# Editing a nanobody against a HEAT repeat domain-containing protein

The target was a HEAT repeat domain-containing protein: MSGPDIPLQAFAALLHSDNVATVCRALNMYQVAASYTRLSGGNPLEPLGGEVRLVAREILSRPPVEADEEIRAGFDHLSALNVLTSLAEPEDAELIARVLESTEDEQIRAVATLAAAAVRNQ

The starting nanobody, numbered sequentially along its chain, was: EVQLVESGGGLVQPGRSLTLSCAASGFTFSNALMGWYRQAPGKQRELVAAIDLPFTIYADSVKGRFTISRDNAKNSIYLQMNSLRPEDTALYYCAARLWSESFIFYWGQGTQVTVSS

Folding the sequences together gives this model.
């Protein structure tokens, strides 16, 4: 028996959790699954890519979270921008640009710049 | 300061098993996504398995044969590799991504696994 493997439906439920740290951890795992190319393997979470992108857009449409005992300030924006480096579509460019224009957080600015570049290079 | 030290690699015959271990230090272990990656000669480094409970994921090529596990008390992750094939021959790396910092990976030095008859 292989180790635990989360069903896609259960993963999707975590993307919609009321706990922002849980959503961010799901986004981060998606990015890990997506981040390395393999000719025959591919991303096991790929069927959820559209849903992940929509969750990321929803997060970026709101102010970044304030820090609490679980996460740093702005971790939701960081996580959302990180998945958009792989998932962004041309229509996401304006939203990413608004984040770039409004942020004073150097880490958010850096990841948003990468996401913007990813959109331009498509 | 962040250190990841792999062990357990070696030369084995096809069909046999190995367990890789990775001991971590220099960060709050429970706050990291941990993983195993591998790189065969002339190929790009690829994901083998990743864990951030309750999340585990596996590359298709190892699913059903390899199991990743995590022991927070020992600051360690493991990779149980069963039914090894020549195609599994690679340098295996432990990796960590810390949530409280930027989204860069920290890498160990790697441990060699060679599967040949």
């Amino acid at each position: 028996m292989s180790g635990p493997d989360i069903p896609l439906q259960a993963f999707a439920a975590l993307l919609h959790s009321d706990n922002v740290a849980t959503v961010c951890r799901a986004l981060n795992m998606y990015q890990v699954a997506a981040s390395y190319t393999r000719l025959s393997g591919g991303n096991p979470l790929e069927p959820l890519g559209g849903e992940v992108r929509l969750v990321a857009r929803e997060i970026l449409s709101r102010p970044p979270v304030e820090a609490d005992e679980e996460i740093r300030a702005g971790f939701d924006h960081l996580s959302a921008l990180n998945v958009l480096t792989s998932l962004a579509e041309p229509e996401d460019a304006e939203l990413i640009a608004r984040v770039l224009e409004s942020t004073e957080d150097e880490q958010i600015r850096a990841v948003a710049t990468l996401a913007a570049a990813a959109v331009r290079n498509q | 300061e962040v250190q990841l030290v792999e062990s357990g690699g070696g030369l084995v015959q096809p069909g046999r098993s190995l367990t890789l271990s990775c001991a971590a230090s220099g960060f709050t272990f429970s706050n990291a996504l941990m993983g195993w990656y591998r790189q065969a000669p002339g190929k790009q480094r690829e994901l083998v398995a990743a864990i951030d409970l309750p999340f585990t994921i596996y590359a298709d090529s190892v699913k059903g044969r390899f199991t990743i596990s995590r022991d927070n008390a020992k600051n360690s992750i493991y990779l149980q590799m069963n039914s090894l094939r020549p195609e599994d021959t690679a340098l295996y790396y432990c990796a960590a991504r810390l949530w409280s910092e930027s989204f860069i990976f920290y890498w160990g030095q790697g441990t060699q696994v060679t599967v040949s008859s």

Every structure and binding outcome described here was computed, not measured in an experiment.

## The binder's loops and the target's helices

The first step put proline in place of Ser102, in the binder's CDR3, and predicted binding was essentially unchanged. Serine had only grazed the target's Gln107, whereas proline lay against the target's Asn82 and made a backbone hydrogen bond to it. Next door, the binder's Phe103 traded the target's Leu78 for Val111, so gains and losses may have cancelled. The starting design remained the current lead.

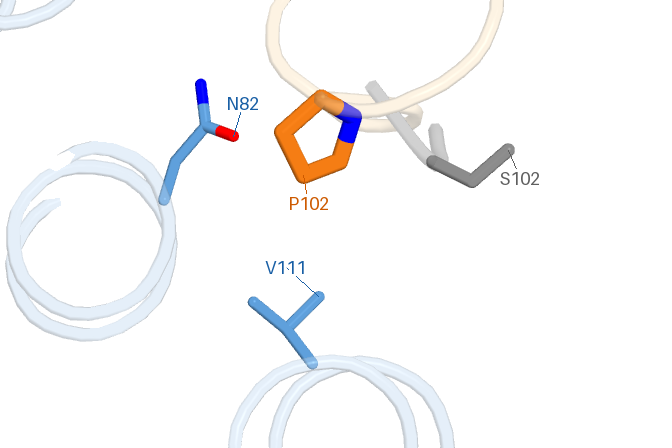
Proline (orange) in place of Ser102 (gray), with the old binder laid onto the new pose and the target's Asn82 and Val111 in blue. Throughout, dashed lines are the polar contacts of just the one model drawn; the text goes by what most predictions agree on, which may be fewer bonds.

With tryptophan in place of Leu33 in CDR1 and phenylalanine in place of Trp99 in CDR3, the design ranked worse. Leucine had nestled against the target's Asn28, Met29 and Val32, and the original tryptophan against its Arg25 and Phe75. The variant could not be placed reliably on the target, so crowding at position 33 and a smaller ring at 99 were only possible explanations.

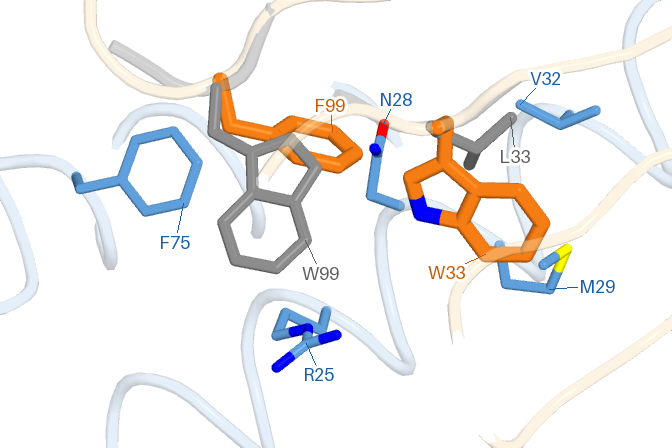
Tryptophan in place of Leu33 and phenylalanine in place of Trp99, laid onto the earlier pose near the target's Arg25, Met29 and Phe75.

Next came glycine in place of Tyr58 in CDR2 and glutamine in place of Arg97 in CDR3, and computed binding went up. Tyrosine had rested on the target's Gly3, while glycine made a backbone hydrogen bond to its Asp5. Glutamine gave up arginine's hydrogen bond to the target's Gln31 and only brushed Asn28. The binder's Lys63 lost its salt bridge, but its Leu47 and Thr56 gained backbone-to-backbone hydrogen bonds with the target's Tyr36 and Ile6, respectively. Shedding bulk may have let the main chains approach each other. Both edits entered the current lead.

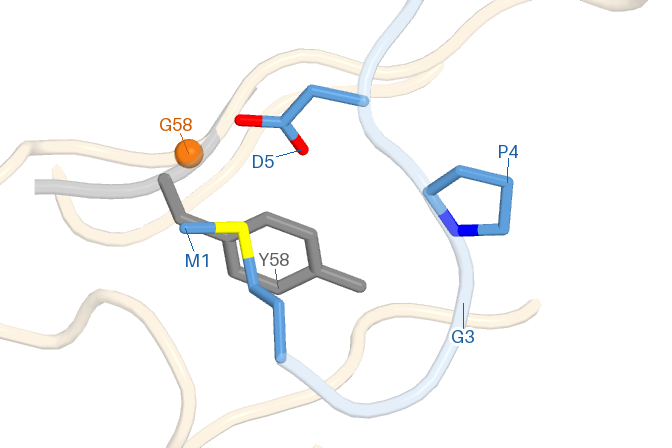
Glycine in place of Tyr58, beside the target's Gly3, Pro4 and Asp5.

Aspartate in place of both Leu53 in CDR2 and Ser100 in CDR3 weakened the modelled interaction. Position 53 lost its backbone hydrogen bond to the target's Arg25 and found no lasting partner, while position 100 still only skimmed the target's Arg72. Placing acids near arginines did not produce salt bridges here, and neither edit was kept.

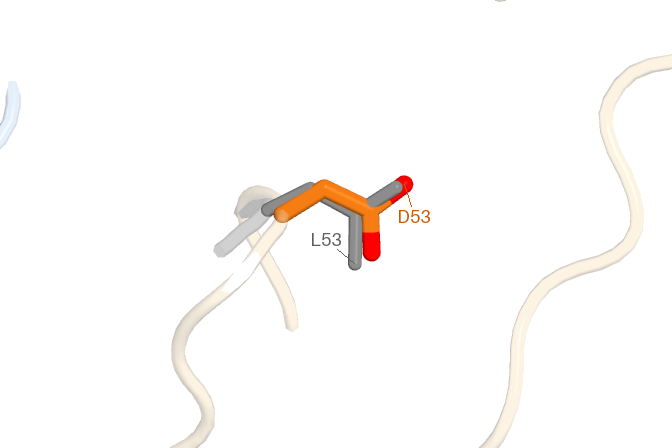
Aspartate in place of Leu53, with no target residue close enough to be drawn.

The next step put tyrosine in place of Trp99 and leucine in place of Ser102, and predicted binding was reduced. Locally, CDR3 gained contacts: tyrosine hydrogen-bonded to the target's Arg25 and touched Phe75, and leucine covered the target's Phe75, Leu78 and Ser79. However, the binder's Asp52 lost its salt bridge to Arg25, and its Tyr37 came away from the target's Val32. Those losses may have outweighed the gains.

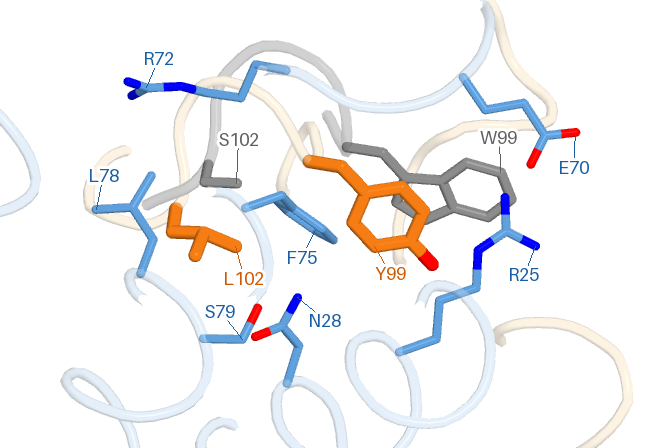
Tyrosine in place of Trp99 and leucine in place of Ser102, with the target's Arg25, Phe75, Leu78 and Ser79.

Proline in place of Ser102 was then tried on the lead carrying Gly58 and Gln97, and it ranked better. Serine had hardly reached the target's Arg72 and Gln107, but proline settled on its Leu78, and the binder's Trp99 gained a backbone hydrogen bond to the target's Asn28. Proline restricts the backbone and may have held CDR3 in a suitable shape. The edit was carried forward, and its neutral result in the first step suggested that its value depended on the surrounding design.

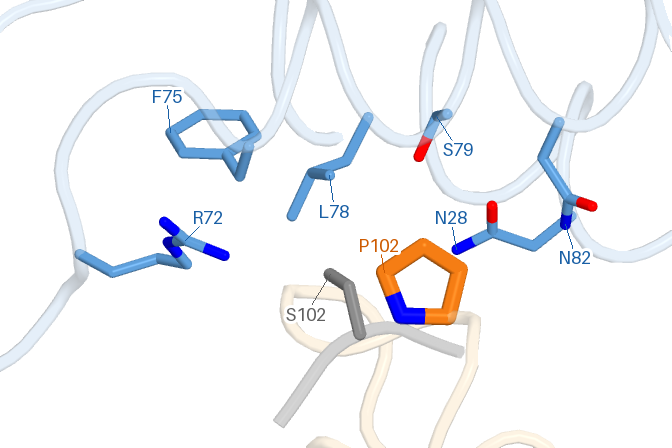
Proline in place of Ser102, near the target's Phe75, Leu78, Ser79 and Asn82.

## CDR2 and the surface around the target's Met29

With asparagine in place of Ile57 in CDR2 and methionine in place of Phe105 in CDR3, computed binding fell sharply. Isoleucine had sat among the target's Met29, Ala33 and Leu45, and phenylalanine against its Val32. No trustworthy pose emerged. A polar amide probably suited that greasy patch poorly, although the effects of the two edits could not be separated.

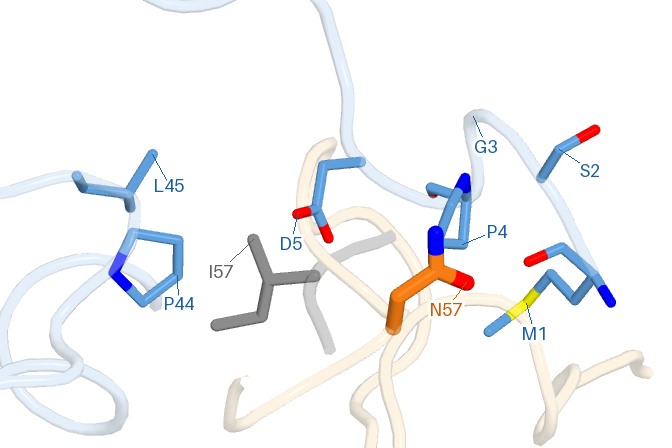
Asparagine in place of Ile57, laid onto the earlier pose near the target's Asp5, Pro44 and Leu45.

Leucine in place of Ile51 in CDR2, together with aspartate in place of Glu101 in CDR3, ranked far worse. The original residues made only glancing contacts, isoleucine with the target's Met29 and glutamate with its Arg72 and Gln107. The variant's placement was uncertain, and the contacts did not explain why such conservative edits cost so much.

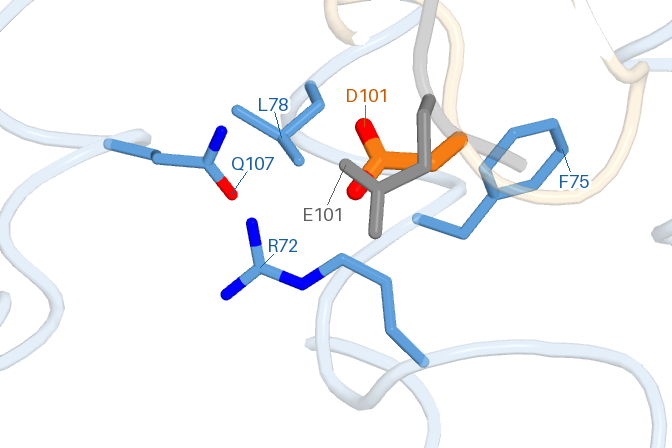
Aspartate in place of Glu101, with the target's Arg72, Phe75, Leu78 and Gln107.

Putting tyrosine back in place of Gly58 made the modelled interaction much weaker. In the current lead, glycine lay at the edge of contact with the target's Asp5 and Pro44, and tyrosine merely grazed Pro44. This lone edit showed that glycine mattered in this design, perhaps because it left room for the target's N-terminal segment.

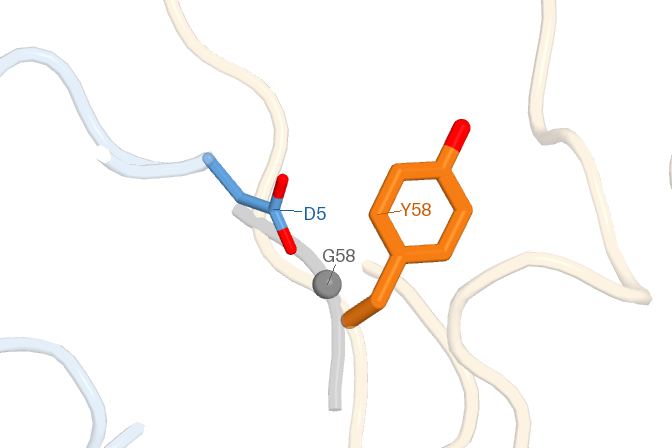
Tyrosine in place of Gly58, beside the target's Asp5.

Within CDR2, phenylalanine in place of Asp52 and valine in place of Thr56 greatly reduced predicted binding. Aspartate had formed the salt bridge with the target's Arg25, and threonine had hydrogen-bonded to the target's backbone at Pro4 and Ile6. The variant had no dependable pose. Its nonpolar side chains could supply neither a charge nor a hydroxyl, a plausible reason for the drop.

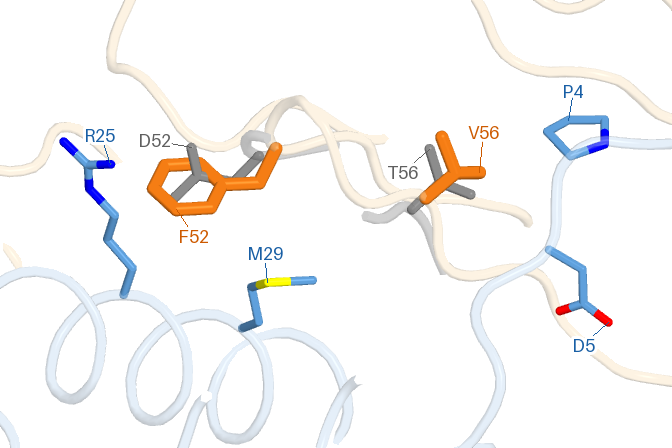
Phenylalanine in place of Asp52 and valine in place of Thr56, with the target's Pro4, Asp5, Arg25 and Met29.

In CDR1, aspartate in place of Ser30 and tyrosine in place of Leu33 sent computed binding far down. Serine had made a backbone hydrogen bond to the target's Arg25, and leucine had fitted against its Asn28, Met29 and Val32. As with tryptophan earlier, an aromatic residue at position 33 came with an unresolved pose. The site may have been too tight for a ring, though both variants carried a second edit.

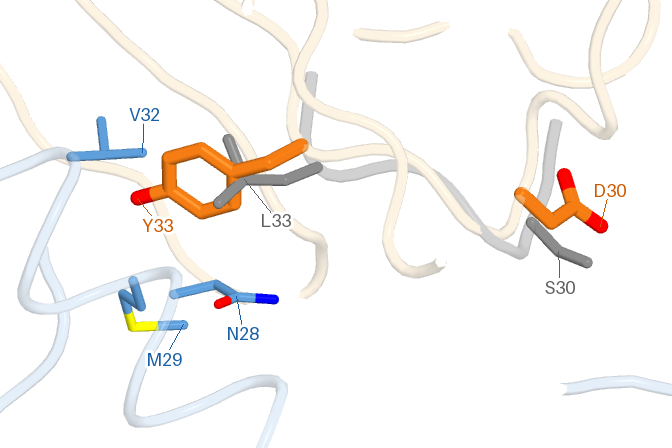
Aspartate in place of Ser30 and tyrosine in place of Leu33, with the target's Asn28, Met29 and Val32.

## CDR3 and the nonpolar contacts

Isoleucine in place of Phe103 in CDR3 ranked about level with the current lead. Both side chains touched the target's Val111, but isoleucine leaned on its Gln107 instead of Asn82. The binder's Gln97 and Pro102 also picked up the target's Asn28 and Ser79, respectively. An aromatic ring seemed dispensable here, but the edit was not adopted at this step.

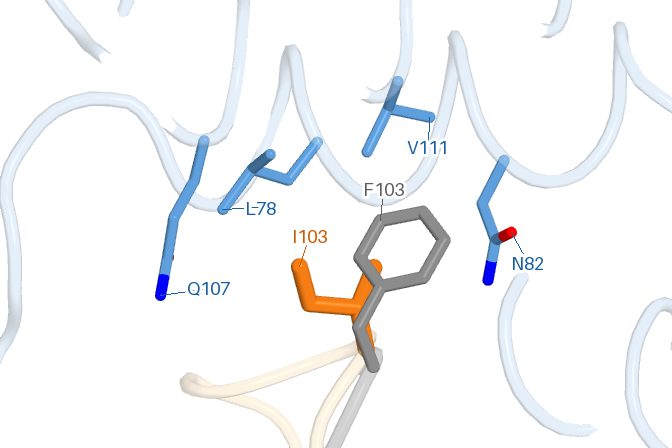
Isoleucine in place of Phe103, among the target's Leu78, Asn82, Gln107 and Val111.

With asparagine in place of both Leu33 and Ile57, the modelled interaction became far weaker. These binder residues had flanked the target's Met29, with leucine also reaching Asn28 and Val32, and isoleucine Ala33 and Leu45. The variant could not be positioned with confidence. Burying amides without hydrogen-bond partners is costly, which probably counted against them on this largely nonpolar surface.

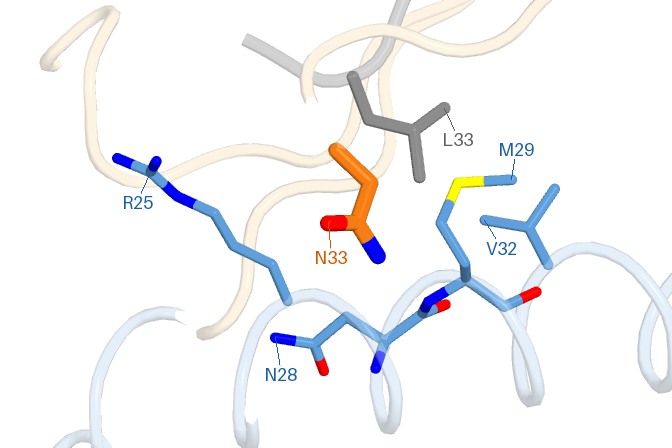
Asparagine in place of Leu33, near the target's Arg25, Asn28, Met29 and Val32.

Arginine in place of Trp99, made alone, ranked far worse. Tryptophan had spanned the target's Ala21, Arg25, Ile71 and Phe75, with a backbone hydrogen bond to Asn28. No reliable pose was found for arginine, which lacks the broad ring system and might also have been repelled by the target's Arg25.

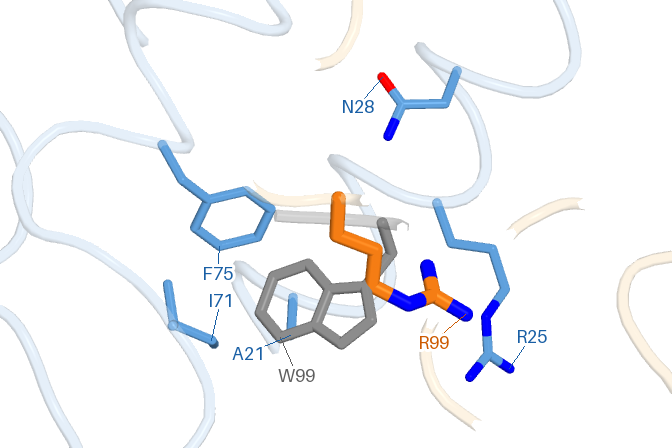
Arginine in place of Trp99, with the target's Ala21, Arg25, Asn28, Ile71 and Phe75.

The next step combined aspartate in place of Pro54 in CDR2 with isoleucine in place of Phe103, and predicted binding improved. Isoleucine again met the target's Gln107 and Val111. Proline had touched the target's Leu14, whereas aspartate held no consistent contact. Because isoleucine alone had made little difference, the gain pointed to Asp54, by itself or in combination, though the contacts did not show why. Both edits joined the current lead.

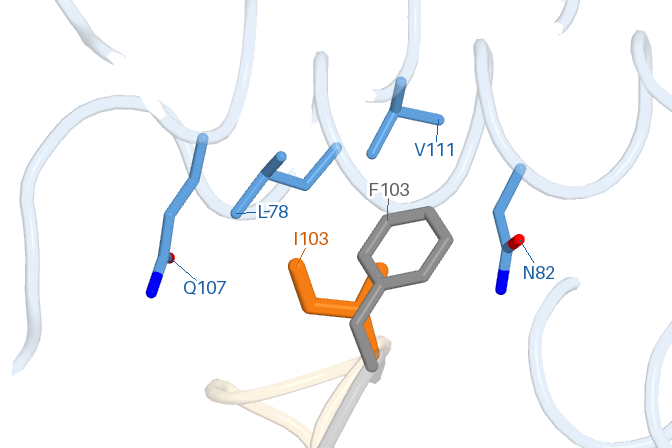
Isoleucine in place of Phe103, with the target's Leu78, Asn82, Gln107 and Val111.

## Along CDR3 and CDR2

Tyrosine in place of Phe105 left computed binding about where it was. The ring stayed on the target's Val32 and also reached its Tyr36. The added hydroxyl seemed to be tolerated without clear benefit, and the current lead kept phenylalanine.

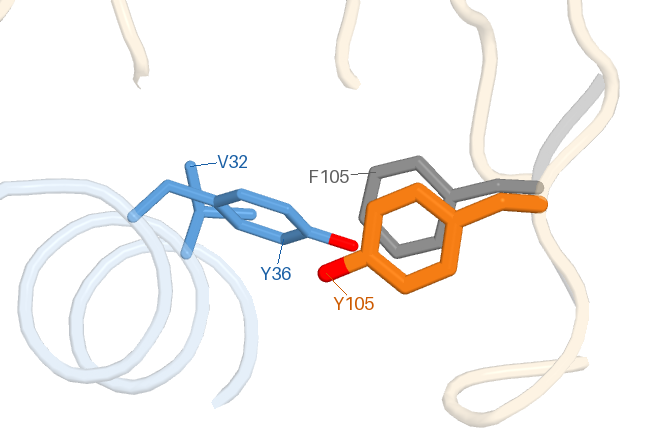
Tyrosine in place of Phe105, beside the target's Val32 and Tyr36.

Histidine in place of Ala59 in CDR2 and threonine in place of Pro102 in CDR3 lowered predicted binding. Alanine had scarcely met the target's Ser40, while histidine rested on its Thr37 and hydrogen-bonded to Ser40 and the backbone of Gly41. Threonine, however, lost proline's hold on the target's Leu78 and Ser79. The binder's Trp99 also lost the bond to the target's Asn28 that had arrived with proline, supporting the idea that proline organized the loop.

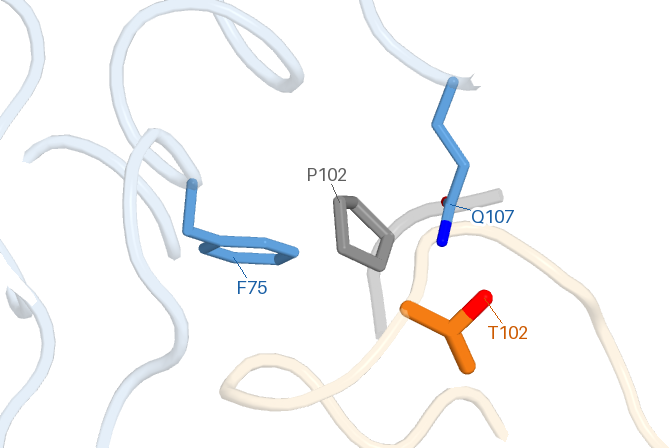
Threonine in place of Pro102, with the old binder laid onto the new pose near the target's Phe75 and Gln107.

With tyrosine in place of Glu101 and leucine in place of Ile103, the ranking hardly moved. Tyrosine lay against the target's Arg72 as glutamate had, and leucine kept the target's Val111 while losing Gln107. Both CDR3 positions appeared to allow some variety, but neither edit was carried forward.

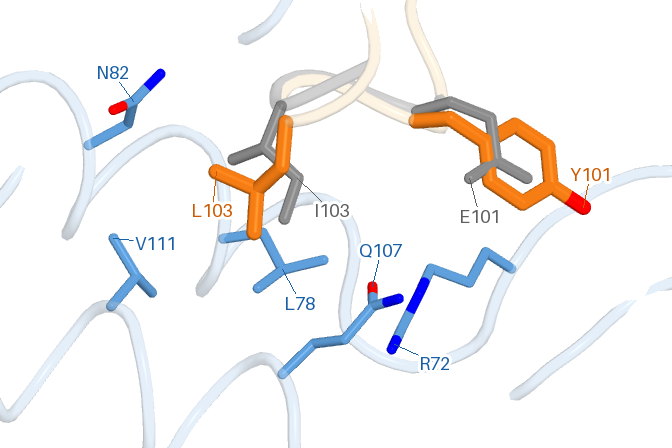
Tyrosine in place of Glu101 and leucine in place of Ile103, with the target's Arg72, Gln107 and Val111.

Phenylalanine in place of Leu53 and tyrosine in place of Ile57, both in CDR2, greatly weakened the modelled interaction. Position 53 stayed against the target's Arg25. Tyrosine touched the target's Met29 and hydrogen-bonded to its backbone, but lost Ala33 and Leu45. The binder's Ser30, Leu33 and Leu47 also lost contacts, suggesting that the larger rings disturbed the wider fit. The current lead stood.

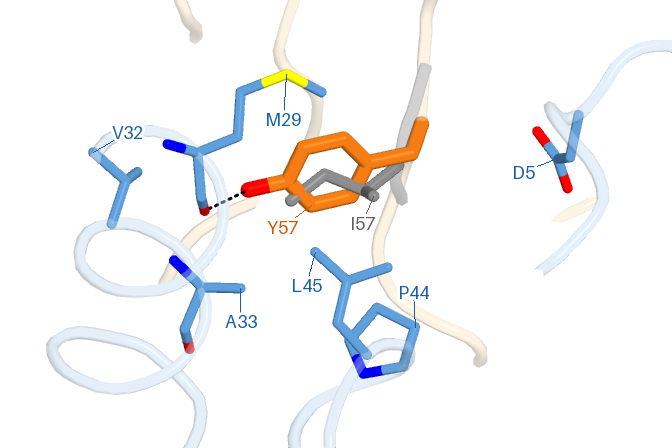
Tyrosine in place of Ile57, near the target's Met29, Val32, Ala33 and Leu45.

## The whole interface

The best design ranked far better than the start. It carried aspartate in place of Pro54, glycine in place of Tyr58, glutamine in place of Arg97, proline in place of Ser102 and isoleucine in place of Phe103.

Its sequence was: EVQLVESGGGLVQPGRSLTLSCAASGFTFSNALMGWYRQAPGKQRELVAAIDLDFTIGADSVKGRFTISRDNAKNSIYLQMNSLRPEDTALYYCAAQLWSEPIIFYWGQGTQVTVSS

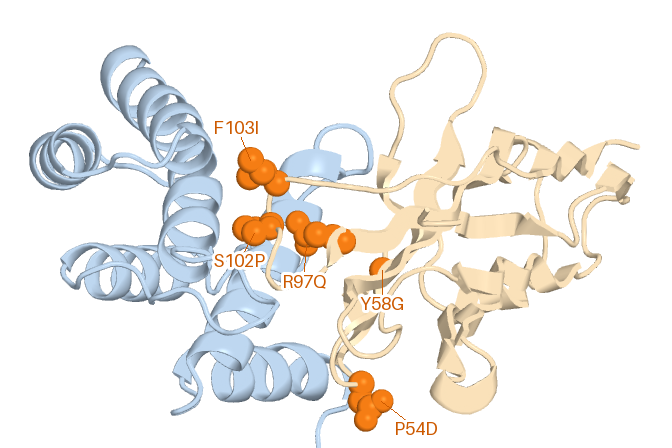
The whole final complex, with the target pale blue, the binder pale orange and the side chains that differ from the start as orange spheres.

The predictions favored aliphatic side chains, the binder's Leu33 and Ile57, around the target's Met29, with the binder's Phe55 covering the adjoining nonpolar surface. The framework's Tyr37, Leu47 and Trp107 gathered on the target's Tyr36. The target's Arg25 was best served by an acid at binder position 52 and a broad tryptophan ring at 99.

The predictions also favored glycine at binder position 58 and, with Gly58 and Gln97 present, proline at 102. Aspartate at 54 helped alongside Ile103, for reasons that remained unclear. Position 103 accepted phenylalanine, isoleucine or leucine, and 105 accepted phenylalanine or tyrosine.

The clearest binder edits to avoid were tyrosine at 58 and arginine at 99. Paired edits also argued against aromatic or polar residues at 33 and 57, and against removing the acid at 52. Across these predictions, new hydrogen bonds at an edited residue were not enough when the salt bridge to the target's Arg25 or the close fit against its helices was lost.